Lecture notes: a nanobody against an EthD domain-containing protein

The target is an EthD domain-containing protein from leotiomyceta, and its sequence, possibly one domain of the whole, is: MVYKVMVLAGRKDGITHDYFKSRYEQHMHLMAKLAGDAAPLKHTRWYPKHEGPDDKPVFLAGSPDSMFHDVIAEITCESEEAFGAFVQSLNTDEAKAAIAADEAGFWDRKRQSVVVIGNVEVWEGKEN
The binder is a nanobody, numbered like the target straight along the chain shown, and its starting sequence is: QVQLVESGGGSVQAGGSLRLSCAASGSTSSLNVMGWFRQAPGKEREGVAALVISLGRAYYADSVKGRFTVSLDNAKNTVYLQMNSLKPEDTALYYCAAASGGSLLYLSEDNYDYWGQGTQVTVSA

The predicted pose of the binder on its target:
């Protein structure tokens, strides 16, 4: 049974959403290289649309007090064991040093949450 | 609002064993991970082992894998580091650390919010 994890992450002070997005995409290439065969099956990234002079998400409801992340991501692995191996691959001396150095330029650890996704349910809408 | 107190350090000859303890107190309900770090004189502090509390899953530095085991007693809010087959290179001040947030880099010190004062481990040849 596949194992899914949600990641919520946000930018450091003093940078833009677009810069964070550019760096996060580059960071994913680094992560894939370092993980090698332990890389996830799928890594989906949603970047909330941001605009205006304050570089805020475009809210249809809610506010910046409740949503301050620059990316919502989903990691899919073959199993919990595969996810564990992926995380272990990031924590080798070489990998963690490279990852931490890259993250220091754009990623605010205080804005990050990582949670296990229990279920995925899909409502298929009517197509034209 | 979290306090961490290490104990169990000491001196041992190479090949020996020690068990470190780290008792957590205060606002511990929000903690997600507890880990062990070490610093030898003149060197940077490095990650040794970490335990993800919700999953009971451990991660280890390559240099200690197979020799060290991290475990947790939830009832006592205490994490342990069992250190076997000790080498002179394991000589260091060992710190307990804990975090409520952060990244999947469980062996990176930047991931941790709370730190103990450390307990000395000395391994003689």
Structures here are modelled, and every effect on binding is a computed estimate of how good the interface looks, not a laboratory result.

The first mutant carried one substitution, L105F, in CDR3 of the binder. The starting nanobody served as the template. Its L105 sat against the target's L90, I99 and A100, a mostly greasy patch on the helices. The substitution kept a hydrophobic side chain but exchanged a branched one for a larger, flat aromatic ring.

Predicted affinity fell, so the template stayed as it was. In the model, F105 still touched the target's L90 and I99, but it lost A100 and met E103 instead. A likely reason is size: the bigger ring no longer fitted the greasy patch as well and ended up beside a charged residue.

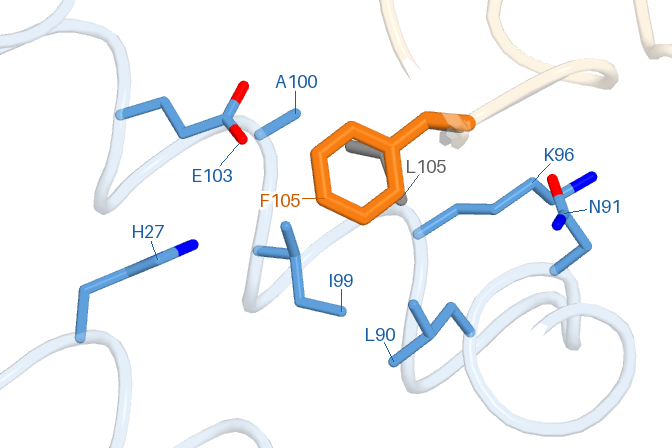
Close-up of L105F, with the old side chain in gray, the new one in orange and the target's residues, including L90, I99, A100 and E103, in blue. Dashes in these pictures mark polar contacts in a single prediction; the text counts only contacts that most of the models share.

The next mutant tested Y106W, one position along CDR3. In the template, Y106 lay against the target's V87, and its backbone hydrogen-bonded to the target's N91. Tryptophan is also aromatic, but larger, and it lacks tyrosine's hydroxyl group.

This mutant was predicted to bind much more weakly, and it was not carried forward. Yet W106 kept both the V87 contact and the backbone hydrogen bond to N91. The listed contacts therefore do not explain the large drop.

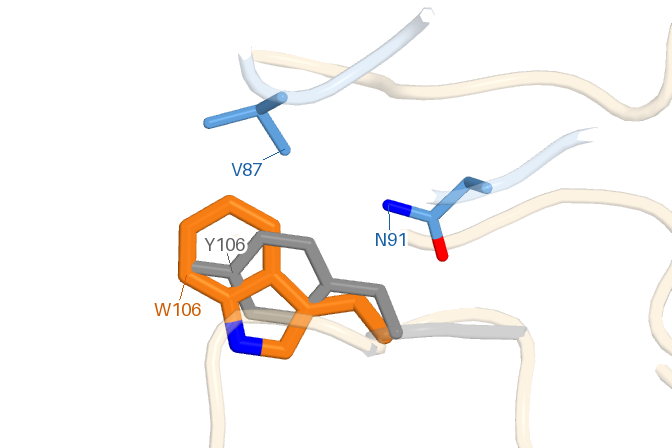
Close-up of Y106W beside the target's V87 and N91.

A99S came next, at the start of CDR3. A99 had no lasting contact with the target in the template. The substitution added a small hydroxyl group to a small side chain.

The mutant came out ahead in the prediction and became the new template. S99 did not touch the target either, and elsewhere the binder's L104 lost its contact with the target's F83. Nothing in the contacts accounts for the gain; an effect within the binder's own loop is possible, but was not shown.

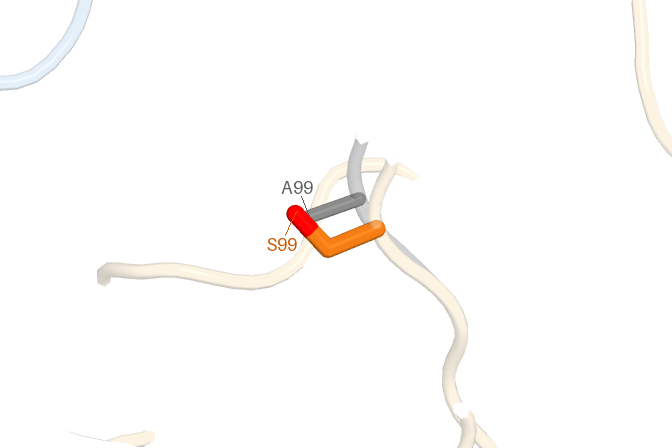
Close-up of A99S, with no target residue near enough to be drawn.

The following mutant combined Y59R in CDR2 with S103R and L105V in CDR3. In the template, Y59 lay across the target's G84, V87 and Q88. S103 was only loosely in contact with the target's R109 and Q112, while L105 touched L90, K96, I99 and A100.

Predicted affinity fell sharply, and the template was kept. The model gave no reliable placement for the mutant, so no new contacts can be read from it. One plausible contributor is charge, since S103R would bring a positive side chain towards the target's positive R109. The three substitutions were not separated.

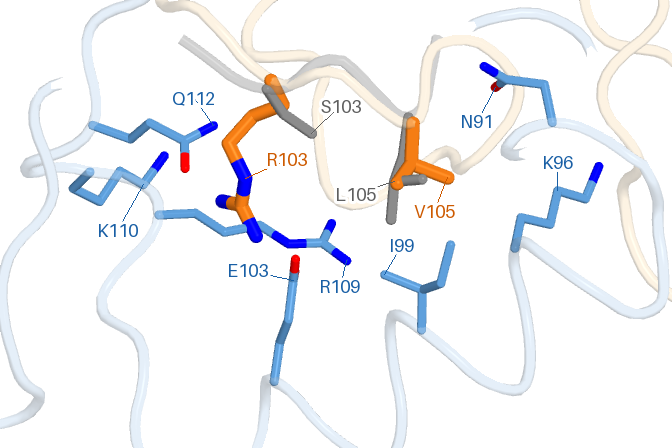
Close-up of L105V and S103R, laid onto the earlier design's pose, near the target's I99, E103, R109 and Q112.

Another mutant changed four positions: Y59P in CDR2, and G102S, S103H and L105E in CDR3. Y59 still covered the target's G84, V87 and Q88. The backbone of G102 hydrogen-bonded to Q112, S103 was a loose neighbour of R109 and Q112, and L105 filled the patch formed by L90, K96, I99 and A100.

In the prediction this mutant came out far behind the template, which remained in place. Again there was no dependable pose to interpret. A reasonable suspect is L105E, which would put a negative charge where the target offers mainly greasy side chains, but the other three substitutions may have mattered as well.

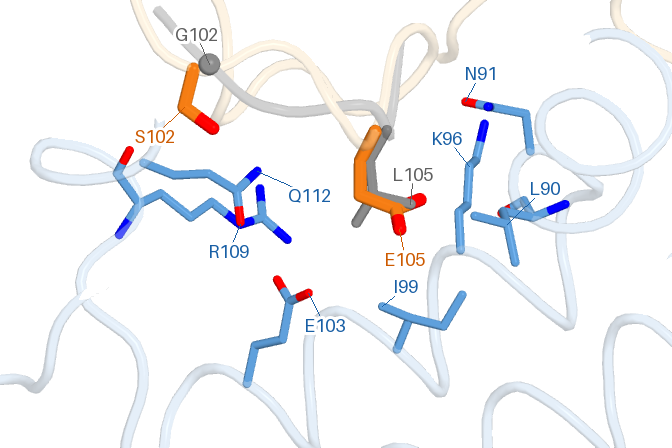
Close-up of L105E and G102S, laid onto the earlier design's pose, near the target's L90, I99, E103 and Q112.

The next mutant joined L55K and R57K in CDR2 to L104S and L105G in CDR3. L55 lightly met the target's Y3 and E80, and R57 rested on G84. L104 touched V87 and V114, with a backbone hydrogen bond to N91, and L105 held its usual place against L90, K96, I99 and A100.

The mutant was predicted to bind far more weakly, leaving the template unchanged. Its position on the target could not be modelled with confidence. Exchanging two leucines for a small polar residue and a glycine would remove much greasy surface, which probably contributed; the two lysines cannot be ruled in or out.

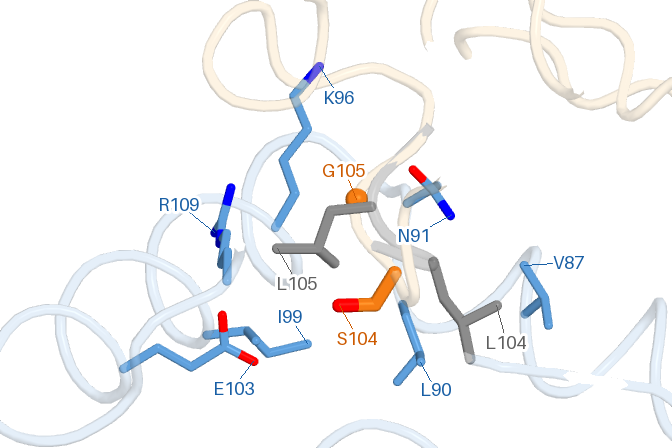
Close-up of L105G and L104S, laid onto the earlier design's pose, near the target's V87, L90, N91 and I99.

Four substitutions came together in the next mutant: S54A and Y59T in CDR2, G102A and N111L in CDR3. S54 had no steady target contact. Y59 touched G84, V87 and Q88, G102 made its backbone hydrogen bond to Q112, and N111 had only a slight contact with R109.

Predicted affinity rose, and all four substitutions entered the template. T59 now touched the target's Q88 and N91, A102 kept the backbone hydrogen bond and added contact with Q112, and L111 stayed loosely near R109. The binder's D110 also gained a salt bridge with R109. That pairing of opposite charges may have helped, though the gain cannot be assigned to any one substitution.

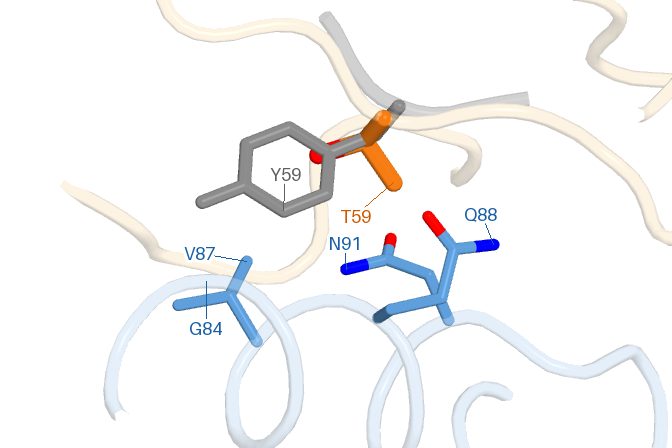
Close-up of Y59T near the target's G84, V87, Q88 and N91.

The next mutant carried A58L in CDR2 and L104G, Y106Q and L107I in CDR3. A58 lightly met the target's Q88. L104 touched F83 and V114, Y106 touched V87, and both formed backbone hydrogen bonds to N91. The backbone of L107 hydrogen-bonded to N91 and K96, while its side chain rested on N91.

This one fell far behind in the prediction, and the template held. No trustworthy pose emerged. L104G would take a greasy side chain away from F83 and V114, a likely part of the loss, but four changes at once leave the cause open.

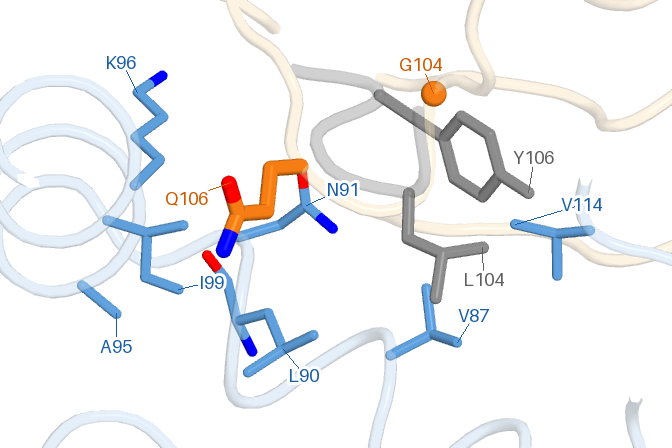
Close-up of L104G and Y106Q, laid onto the earlier design's pose, near the target's V87, N91, I99 and V114.

A single substitution followed, I53V in CDR2. I53 had no steady contact with the target. Valine is slightly smaller but just as hydrophobic.

Predicted affinity was essentially unchanged, so the template kept I53. V53 made no steady contact either, which fits a mild change away from the interface.

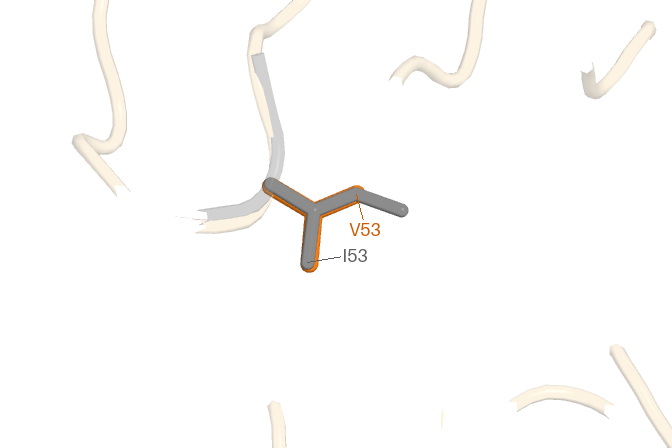
Close-up of I53V, with no target residue near enough to be drawn.

The next mutant put S103Y, Y106K and L107R together in CDR3. S103 now rested against the target's R109. Y106 touched V87 and L107 touched N91, with backbone hydrogen bonds from Y106 to N91 and from L107 to N91 and K96.

The mutant was predicted to bind much more weakly and was set aside. The model could not settle on a pose. Two added positive charges, one of them at a position next to the target's K96, may have caused repulsion, though S103Y was changed at the same time.

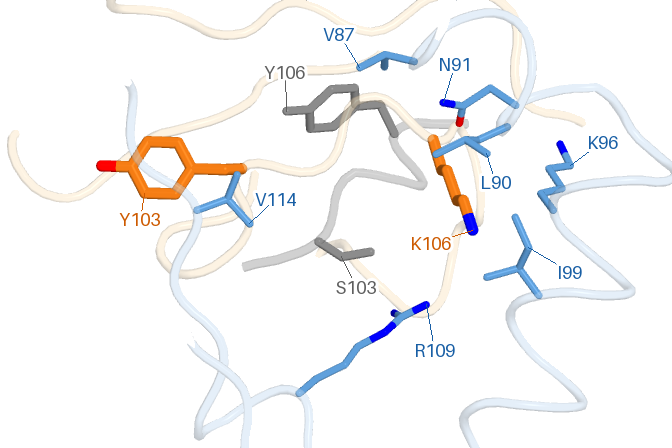
Close-up of S103Y and Y106K, laid onto the earlier design's pose, near the target's V87, N91, K96 and R109.

Then came N32I in CDR1, I53V in CDR2 and A102G in CDR3. Neither N32 nor I53 had a steady target contact. A102 rested on Q112 and made a backbone hydrogen bond to it.

The mutant came out ahead in the prediction, and its three substitutions were carried forward. I32 and V53 still did not touch the target, and G102 kept the hydrogen bond while losing the side-chain contact. The contacts do not explain the improvement. I53V alone had made no difference in the previous template, so N32I, A102G or the combination is the likelier source.

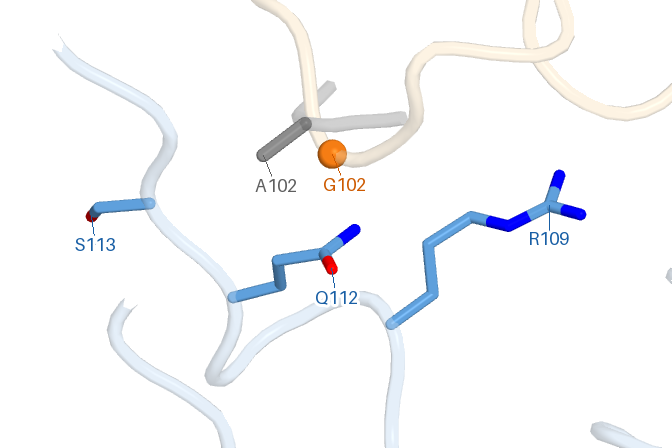
Close-up of A102G near the target's R109, Q112 and S113.

L107I was next tested alone. L107 touched the target's N91, and its backbone hydrogen-bonded to N91 and K96. Isoleucine has the same atoms as leucine, but branches closer to the backbone.

The mutant was predicted to bind more weakly, and L107 stayed. I107 retained every listed contact, so the contacts give no reason; the altered side-chain shape is one possibility.

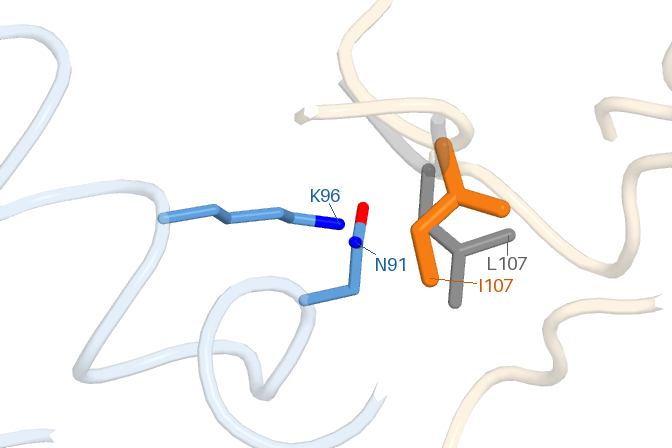
Close-up of L107I near the target's N91 and K96.

A further mutant changed CDR3 at four places: G102S, L104I, L107R and D110G. The G102 backbone hydrogen-bonded to Q112, and that of L104 to N91, with the L104 side chain on V114. L107 kept its contacts with N91 and K96, and D110 formed a salt bridge with R109.

Predicted affinity dropped steeply, and the template did not change. No reliable pose was available. D110G would remove the negative partner of the target's R109, a probable cost, but its share cannot be separated from the others.

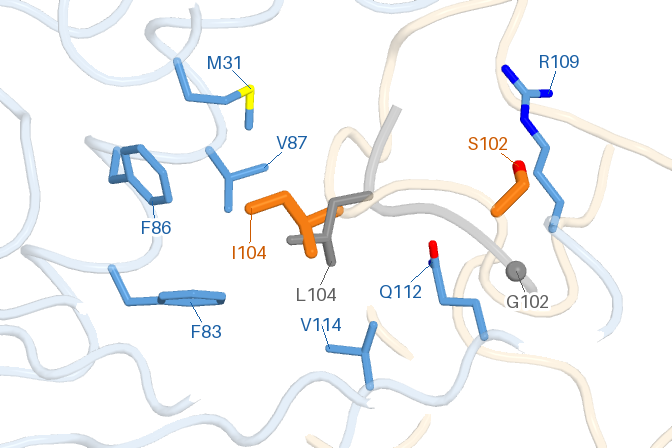
Close-up of L104I and G102S near the target's F83, V87, Q112 and V114.

Position 107 was tried again with L107P alone. The leucine still made its backbone hydrogen bonds to the target's N91 and K96 and touched N91. Proline is rigid and has no backbone N-H.

The prediction put this mutant far behind, so L107 was retained. The binder could not be placed confidently. Proline probably disturbed the backbone pairing along this stretch of CDR3.

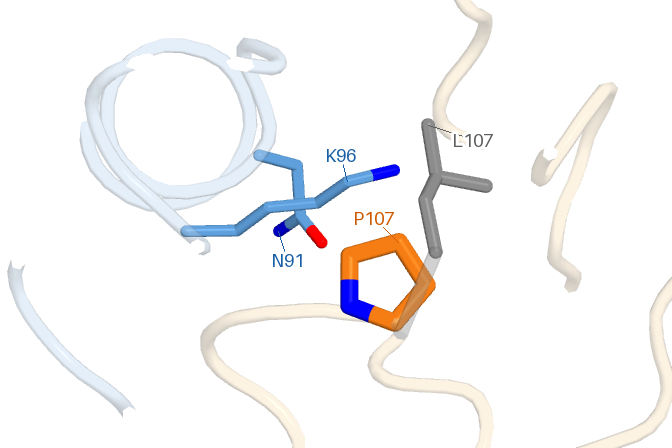
Close-up of L107P, laid onto the earlier design's pose, near the target's N91 and K96.

Next, L55V and R57N in CDR2 were combined with S103I and L111K in CDR3. L55 lightly met Y3, E80 and V116. R57 now formed a salt bridge with E80 and touched F83, S103 rested on R109, and L111 was loosely near R109.

The mutant was predicted to bind much more weakly, and the template remained. V55 lost steady contact, N57 kept only a hydrogen bond to E80, and I103 moved to Q112. K111 gained a salt bridge with E103 but also lay against R109. Losing the charge pair at R57 may have hurt, without being proven as the cause.

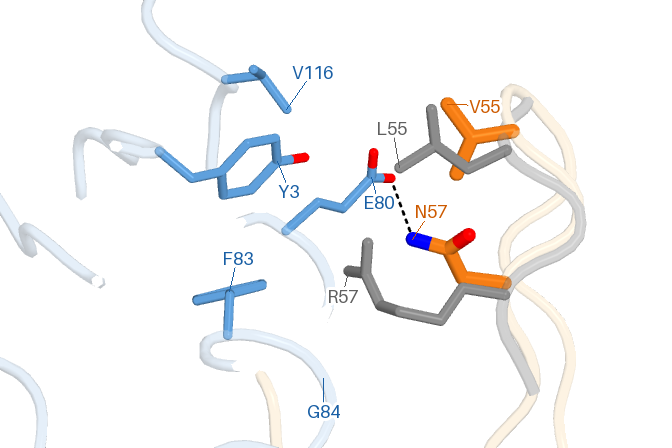
Close-up of R57N and L55V near the target's Y3, E80, F83 and V116.

The last mutant combined R57Y in CDR2 with S103N, L105W and L107W in CDR3. R57 paired with E80 and touched F83, while S103 rested on R109. L105 occupied the patch of L90, K96, I99 and A100, and L107 held N91 and K96.

It came out far behind in the prediction, and the template stood. The whole pose shifted: Y57 touched F83, G84 and V87, W105 lost steady contact, and W107 touched only K96. T59 gained hydrogen bonds to N91 and K96, but the backbone hydrogen bonds of Y60 to Q88 and L104 to N91 disappeared. The bulk of two tryptophans probably displaced the loop, although R57Y and S103N came with them.

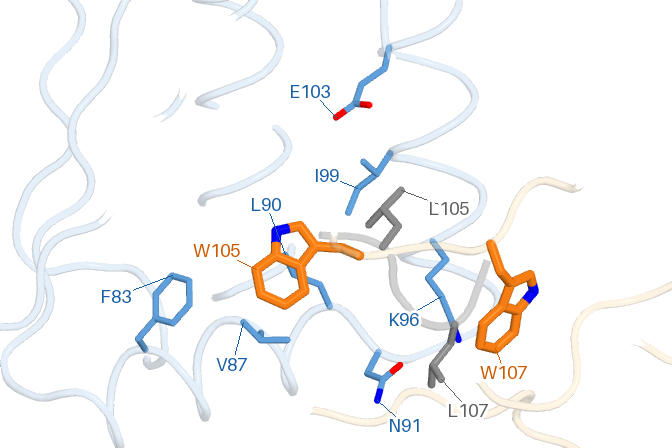
Close-up of L105W and L107W near the target's L90, N91, K96 and I99.

The best design was therefore the template formed by N32I, I53V and A102G, predicted to bind far more tightly than the starting nanobody. Relative to that start it carries N32I, I53V, S54A, Y59T, A99S and N111L, with G102 restored: QVQLVESGGGSVQAGGSLRLSCAASGSTSSLIVMGWFRQAPGKEREGVAALVVALGRATYADSVKGRFTVSLDNAKNTVYLQMNSLKPEDTALYYCAASSGGSLLYLSEDLYDYWGQGTQVTVSA

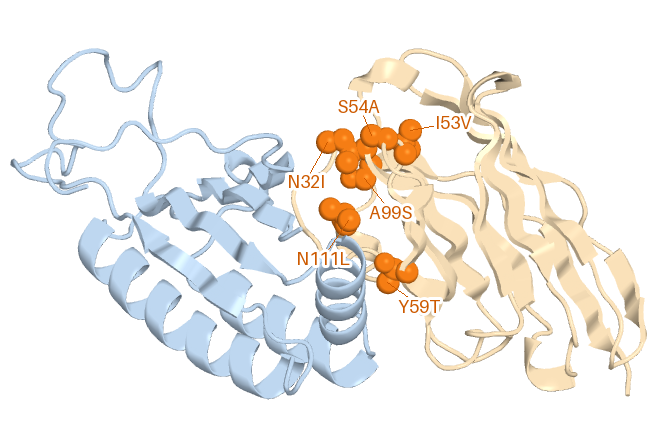
The whole complex, with the target in pale blue, the binder in pale orange and the side chains that differ from the start as orange spheres.

What does this target want from a binder? The predictions favor leucine at 105, set against L90, K96, I99 and A100: phenylalanine alone was worse, and valine, glutamate, glycine and tryptophan all appeared in failed combinations. Leucine is also favored at 107, where isoleucine alone was worse and proline far worse. Tyrosine at 106 should be kept, since tryptophan alone was costly. L104, near V114 and N91, is best left greasy, though its replacements were never tested alone.

Around the edge, charge seems to matter. An acidic D110 suits the target's R109, and a basic R57 suits E80, but both lessons rest on combined substitutions. Small residues served well at 59, 102 and 103, where T59 meets Q88 and N91, G102 offers its backbone to Q112, and S103 rests on R109. It seems wise to avoid extra positive charge near R109 and K96, and bulk or rigidity in the middle of CDR3. The gains involving S99 and I32 remain unexplained by contacts. One untested weakness is the binder's E46, which lies close to the target's like-charged D93.